Substitutions in a minibinder against ribosomal RNA large subunit methyltransferase H

The target is ribosomal RNA large subunit methyltransferase H from Gammaproteobacteria, an enzyme that methylates 23S ribosomal RNA. Its site combines a strand, a largely basic helical surface and nearby loops. All structures and outcomes here are computed predictions, untested by experiment.

Target sequence: MKVRLLVIGTRPDDWVRDAVALYLARLPAHLKPELVEIPLSLRSSGGDPAIAKAKEGQRILQRLKPGDFVVALDERGKGWSSVELAREVERWQNHQPSVALVIGGPEGLSDDVIHRADQSWSLSALVFPHGLARVIVVEQLYRAWTILQGHPYHKI

Starting binder sequence: FDVEELNGEEVEVEYVNGKPSRVYYIDGDEEYGVPPDKDGNLYVEKDGKKYKVSPKDRDKVMEIVRKALAKVEAEEAAQ

Structure prediction before any mutation:
């Protein structure tokens, strides 16, 4: 299984970069995502956020491969527990040669990306910065893997 | 593909595992620039389609890409 993490946003704070690197280093090769950082769409003063969101969505779609099993990070998606996520990760490992996890920009994912997605995953009912989402995703992938392996990390 | 289409004033960079992989020359929603394939052919991507850069334009396109990367690195250093 190959995993890719497509994220809108290329200039995260140093602590974000360090945290992502930490969890990437802990992941096994088949769950370690290739991190694709796609730039935000530039906006002029008074630009239309819907146009920026649609352009960001097109950039995402252009990076997706035909055989990708696409998991969209979307607030309207399923709110998995850590155990439920571990079960989904096990299903991916058993059935999917290629998985693409997708995180939108500040305005979220375009409808075209959501329609392409095979699953939608909501990280939380809470609102938090999109820069943080990539940290949470890689940490939760590692936690899910430790649940599948019986490693004590998942209890903290 | 016409190399003169690489005349946008704004530059953004896509990264794969922290390394530059694509340069966007932004004039509206137009994007350009793709790394060469394993055979050394250079392509530019526009609207999800790849266009092969002619051998005569290859050096000009690579210079534009190098300038764009240098501009992004300078902006990051100035932060």
């Amino acid at each position: 299984m190959k995993v890719r993490l497509l994220v809108i946003g290329t200039r995260p704070d140093d602590w974000v970069r360090d945290a992502v690197a930490l969890y990437l280093a802990r992941l096994p090769a088949h769950l370690k995502p290739e991190l694709v950082e796609i730039p935000l769409s530039l906006r002029s003063s008074g630009g239309d956020p819907a146009i920026a969101k649609a352009k960001e969505g097109q950039r995402i779609l252009q990076r997706l491969k035909p055989g990708d099993f696409v998991v969209a990070l979307d607030e309207r998606g399923k709110g998995w527990s850590s155990v439920e996520l571990a079960r989904e990760v096990e299903r991916w490992q058993n059935h999917q040669p290629s998985v693409a996890l997708v995180i939108g920009g500040p305005e979220g994912l375009s409808d075209d990306v959501i329609h392409r997605a095979d699953q939608s995953w909501s990280l939380s009912a809470l609102v938090f910065p999109h820069g943080l989402a990539r940290v949470i995703v890689v940490e939760q992938l590692y936690r899910a893997w430790t649940i599948l392996q019986g490693h004590p990390y998942h209890k903290i | 593909f016409d190399v003169e289409e690489l005349n946008g004033e704004e530059v953004e960079v896509e990264y794969v595992n922290g390394k530059p992989s694509r340069v966007y020359y932004i004039d509206g929603d137009e994007e350009y620039g793709v790394p060469p394939d394993k055979d050394g052919n250079l392509y530019v991507e526009k609207d999800g389609k790849k266009y092969k850069v002619s051998p005569k334009d290859r050096d000009k396109v690579m210079e534009i890409v190098r300038k764009a990367l240098a501009k992004v690195e300078a902006e990051e250093a100035a932060q």

The target's strand runs from Glu34 to Ile38, its helical surface carries Lys55, Arg59, Gln62 and Arg63, and its loops supply Thr10, Arg11, Pro33, Pro39 and Leu42. The 79-residue binder lays its first strand alongside the target's. Every substitution is in the binder, and each variant is compared with the baseline, the best design up to that point.

The substitution p.Glu31Lys alters a third-strand residue that grazes the target's Lys55, Arg59 and Gln62. Adding it should make predicted binding much weaker. The variant has no reliable pose, plausibly because the basic surface repels lysine.

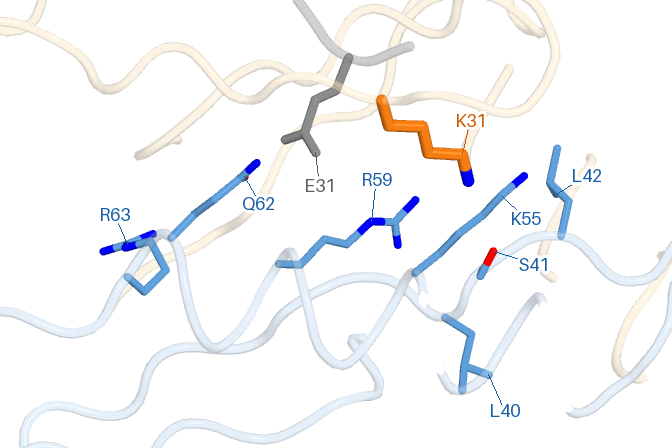
The p.Glu31Lys site near target Lys55, Arg59, Gln62 and Arg63, with the old side chain gray, the new one orange and target residues blue. Here and below, any dashes link polar atoms that lie close in one sampled model; the text counts only contacts that most of the models share.

In p.Tyr15Gly, the original tyrosine rests on the target's Thr10 and forms a backbone hydrogen bond with its Glu37. Should the binder carry glycine, its predicted affinity falls steeply. No dependable pose emerges. Glycine removes the ring and probably loosens the pairing strand.

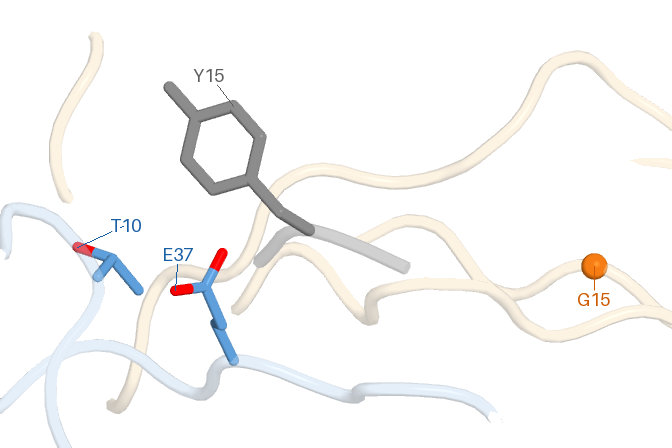
The p.Tyr15Gly site with target Thr10 and Glu37.

Binder Glu14, replaced in p.Glu14Lys, lies against the target's Val36, Ile38 and Arg63, forming a salt bridge with the arginine. With lysine in place, modelled binding is greatly reduced. The pose is uncertain, and the charge reversal likely turns attraction to Arg63 into repulsion.

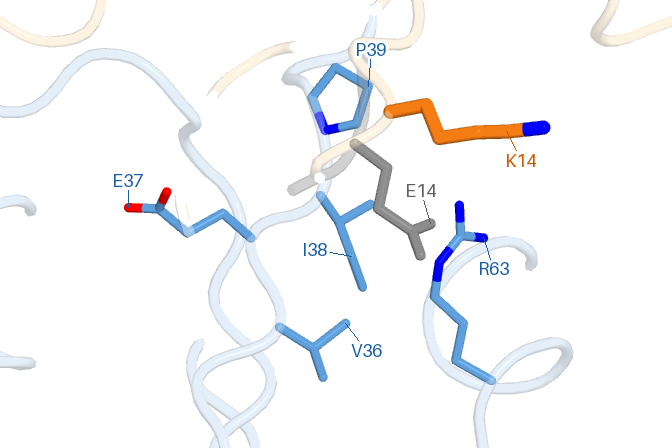
The p.Glu14Lys site with target Val36, Ile38 and Arg63.

The substitution p.Val16Pro replaces a first-strand valine touching the target's Glu34 and Val36. Adding it is expected to make binding far weaker. The binder cannot be placed with confidence, perhaps because proline's constrained backbone and missing amide hydrogen distort the strand.

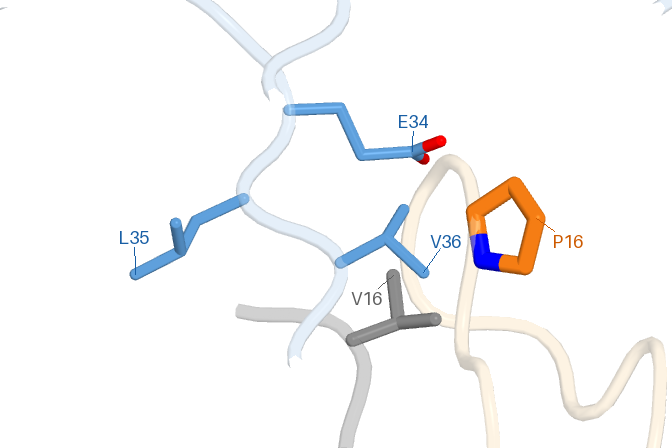
The p.Val16Pro site with target Glu34, Leu35 and Val36.

With p.Glu14Tyr, an aromatic ring replaces the glutamate that meets the target's Val36, Ile38 and Arg63. Should the binder carry it, computed affinity falls. Again there is no reliable pose. Tyrosine avoids repulsion but cannot form the salt bridge, which suggests that the acid itself matters.

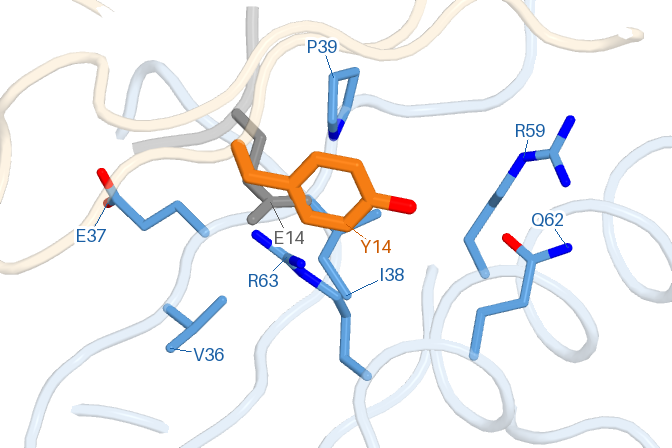
The p.Glu14Tyr site with target Val36, Ile38, Arg59 and Arg63.

In p.Glu31Leu, the glutamate brushing the target's Lys55, Arg59 and Gln62 becomes hydrophobic. With this applied, predicted binding is roughly maintained, and the baseline stands. Leucine makes no lasting target contact. The earlier loss with lysine therefore seems to reflect added positive charge more than the missing acid.

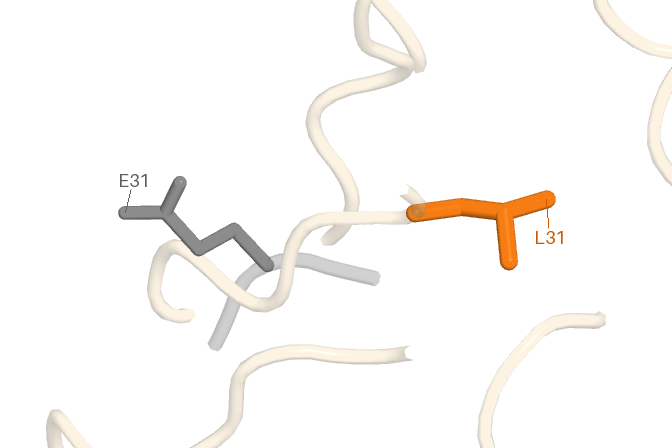
The p.Glu31Leu site, with no target residue near enough to draw.

The substitution p.Arg22Glu changes a second-strand arginine that leans on the target's Arg63 despite their like charges. Adding it should weaken predicted binding. No trustworthy pose remains, although charge alone would favor glutamate. Arginine may provide useful packing or balance the binder's own acidic residues.

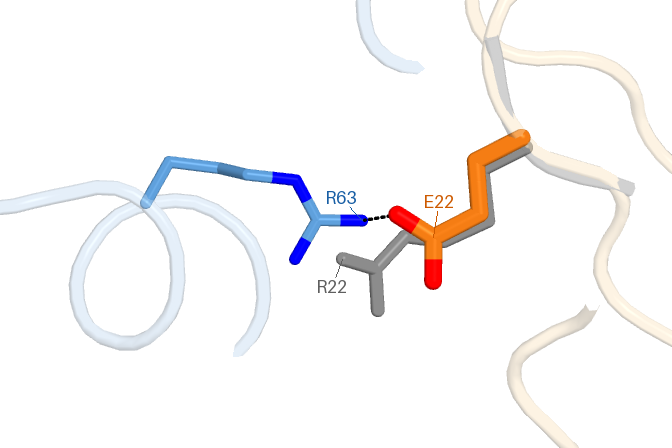
The p.Arg22Glu site with target Arg63.

Binder Pro36, changed in p.Pro36Gln, sits in the third strand without steady target contact. Should the binder carry glutamine, its predicted affinity rises, and this variant becomes the baseline. Glutamine makes no steady contact either, so the interface offers no explanation; it may suit the binder's own strand better.

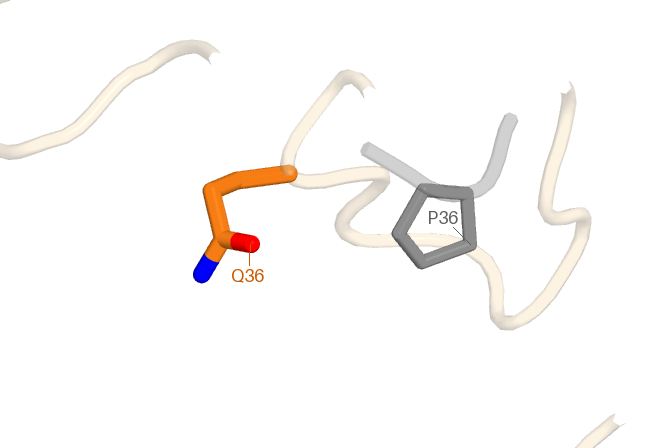
The p.Pro36Gln site, with no target residue within drawing range.

The substitution p.Glu12Ala shortens a first-strand residue that touches the target's Pro39 and forms a salt bridge with its Arg59. With it applied, modelled binding is enhanced, and alanine is carried forward. The Pro39 contact survives. Binder Gly28 gains a backbone hydrogen bond to target Lys55, while binder Glu31 loses a salt bridge to that lysine. A small side chain may let the surfaces settle together more comfortably.

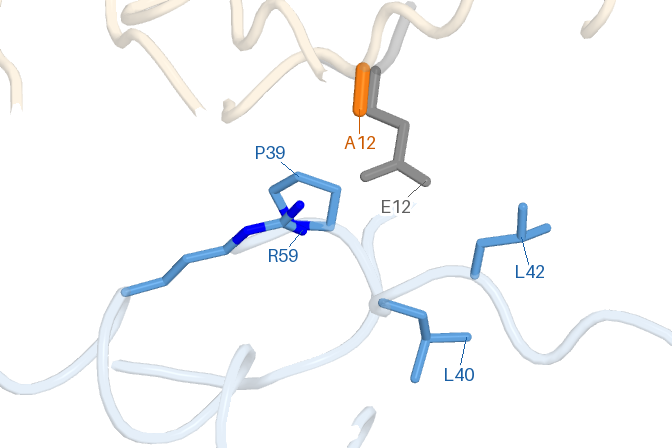
The p.Glu12Ala site with target Pro39, Leu42 and Arg59.

In p.Asn17Leu, the original loop asparagine touches the target's Glu34 and hydrogen-bonds to the Leu35 backbone through both its backbone and its side chain. Adding leucine is predicted to make binding much weaker. The side-chain bond disappears and the pose shifts. New salt bridges reach target Lys55, Arg63 and Arg11, but binder Glu10 loses its packing on target Leu42, Gly28 its bond to Lys55, and Glu76 its packing on Arg11. The asparagine amide probably holds the binder in position.

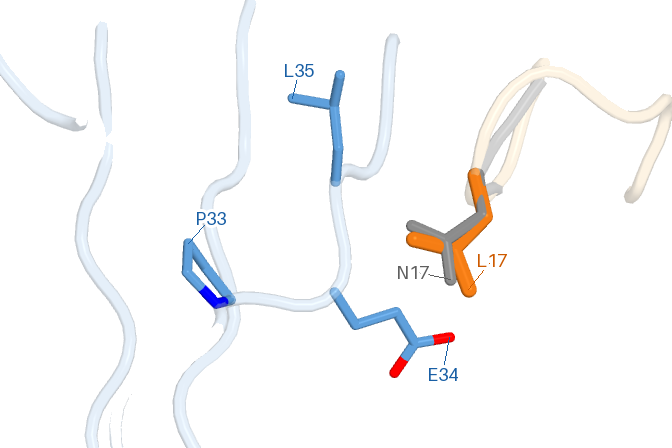
The p.Asn17Leu site with target Pro33, Glu34 and Leu35.

One variant combines p.Glu14Trp and p.Ile26Leu, replacing the glutamate paired with target Arg63 and an isoleucine that skims target Arg59. Should the binder carry both, computed affinity falls sharply. The pose is unreliable. Loss of the salt bridge would fit the other variants at position 14, though neither substitution is tested alone.

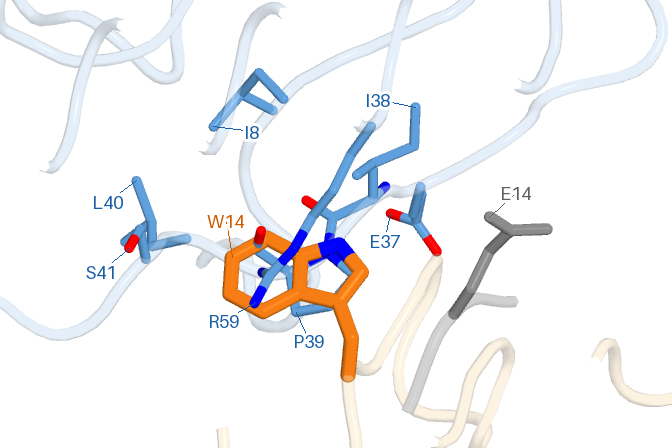
The p.Glu14Trp site with target Glu37, Ile38, Pro39 and Arg59.

The substitution p.Tyr15His puts a smaller ring in place of the one resting on target Thr10. With it applied, predicted binding is greatly reduced. The backbone bond to target Glu37 persists, but the Thr10 contact is lost. Together with the glycine result, this suggests that tyrosine's reach matters beyond strand pairing.

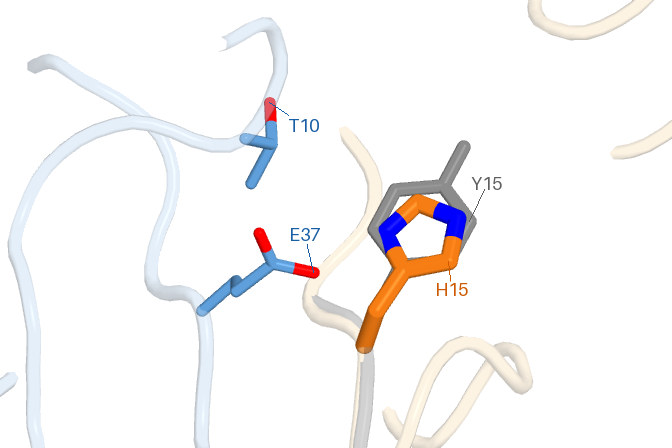
The p.Tyr15His site with target Thr10 and Glu37.

Binder Pro35, replaced in p.Pro35Trp, is a third-strand residue with no consistent target contact. Adding tryptophan should make modelled binding tighter, and the baseline takes it on. Tryptophan has no steady contact either, but binder Glu45 now meets target Gln62 and binder Glu76 forms a salt bridge with target Arg11. The effect is presumably indirect, through the binder's fold.

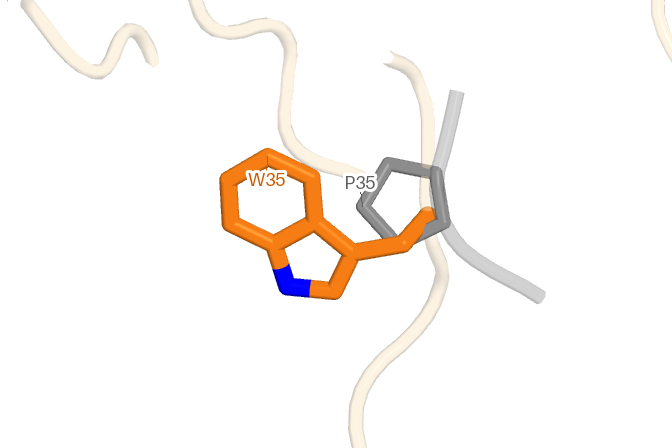
The p.Pro35Trp site, with no target residue close enough to show.

The pair p.Ala12Lys and p.Asn17Ile changes the alanine on target Pro39 and the asparagine bonded to target Leu35. Should the binder carry both, its expected affinity drops steeply. Lysine still touches Pro39, and isoleucine keeps the Glu34 contact and backbone bond but lacks the side-chain bond. That loss echoes the leucine variant, although positive charge near target Arg59 could also contribute.

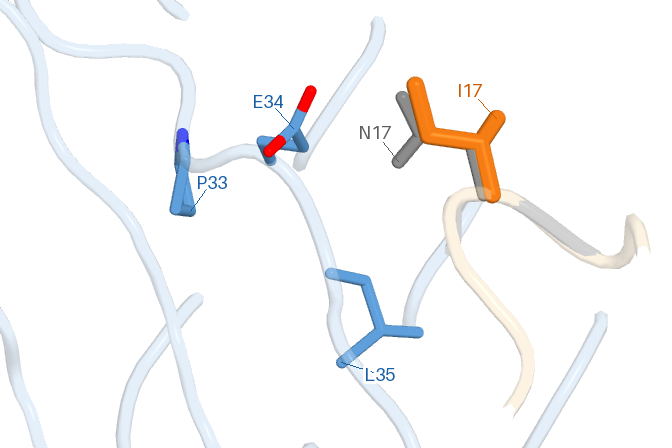
The p.Asn17Ile site with target Pro33, Glu34 and Leu35.

Another variant joins p.Glu10Gln, at a residue touching target Leu42, with p.Val16Thr, at the valine against target Glu34 and Val36. With both applied, predicted binding is enhanced, and both enter the baseline. Glutamine keeps the Leu42 contact, while threonine retains only Glu34. A neutral amide may suit the leucine, and threonine preserves a strand-friendly branched shape, but the contacts do not explain the gain and neither substitution can be credited alone.

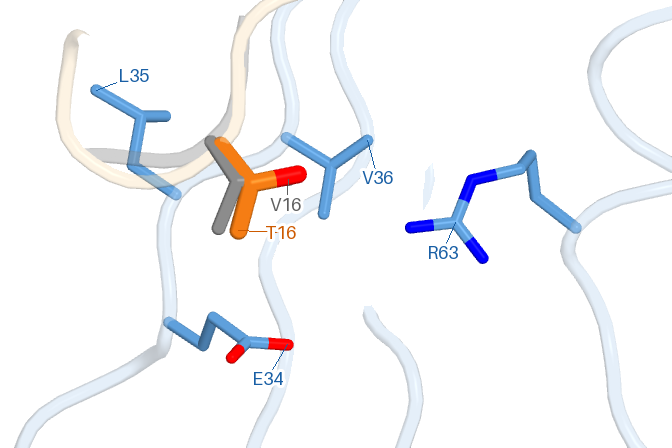
The p.Val16Thr site with target Glu34, Leu35 and Val36.

The substitutions p.Ala12Arg and p.Glu76Leu replace the alanine on target Pro39 and a helix glutamate touching target Arg11. Adding them should make computed binding weaker. Both packing contacts remain. However, arginine brings positive charge toward target Arg59 and leucine cannot pair electrostatically with Arg11, so either could be responsible.

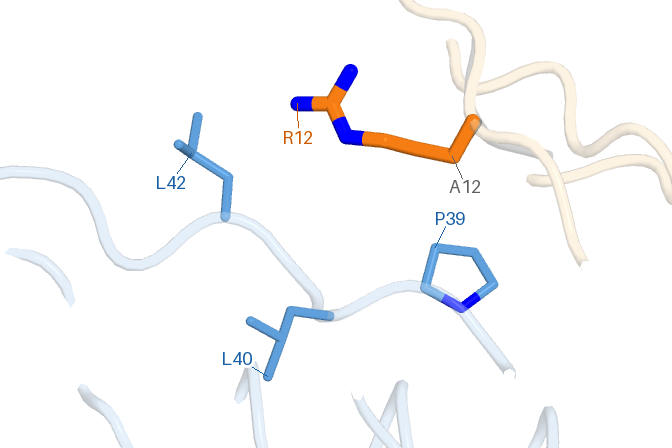
The p.Ala12Arg site with target Pro39, Leu40 and Leu42.

The best design carries p.Glu10Gln, p.Glu12Ala, p.Val16Thr, p.Pro35Trp and p.Pro36Gln. It has a confidently modelled interface and is predicted to bind far better than the starting design.

Final binder sequence: FDVEELNGEQVAVEYTNGKPSRVYYIDGDEEYGVWQDKDGNLYVEKDGKKYKVSPKDRDKVMEIVRKALAKVEAEEAAQ

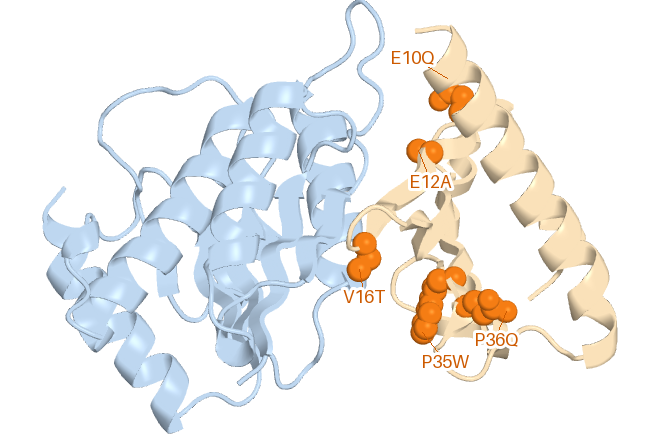
The final complex, with the target pale blue, the binder pale orange and side chains that differ from the start as orange spheres.

The predictions favor a binder whose first strand pairs with the target's, anchored by an acid at position 14 for target Arg63, tyrosine at 15 for Thr10, and asparagine at 17 for the Leu35 backbone. They also favor keeping binder Arg22 beside target Arg63 and a small residue at 12 against Pro39. Binder Gln10 on target Leu42 and binder Thr16 on target Glu34 are supported as a pair. Binder Tyr24, Glu31, Glu45 and Glu76 complete the interface, meeting the target's Pro39, Arg59, Gln62 and Arg11. Away from the contact surface, tryptophan at 35 and glutamine at 36 are preferred to proline.

The predictions disfavor lysine at binder positions 14 and 31, an aromatic residue at 14, glycine or histidine at 15, proline at 16, aliphatic residues at 17 and glutamate at 22. Long basic residues at 12 are also suspect, although they appear only alongside other substitutions.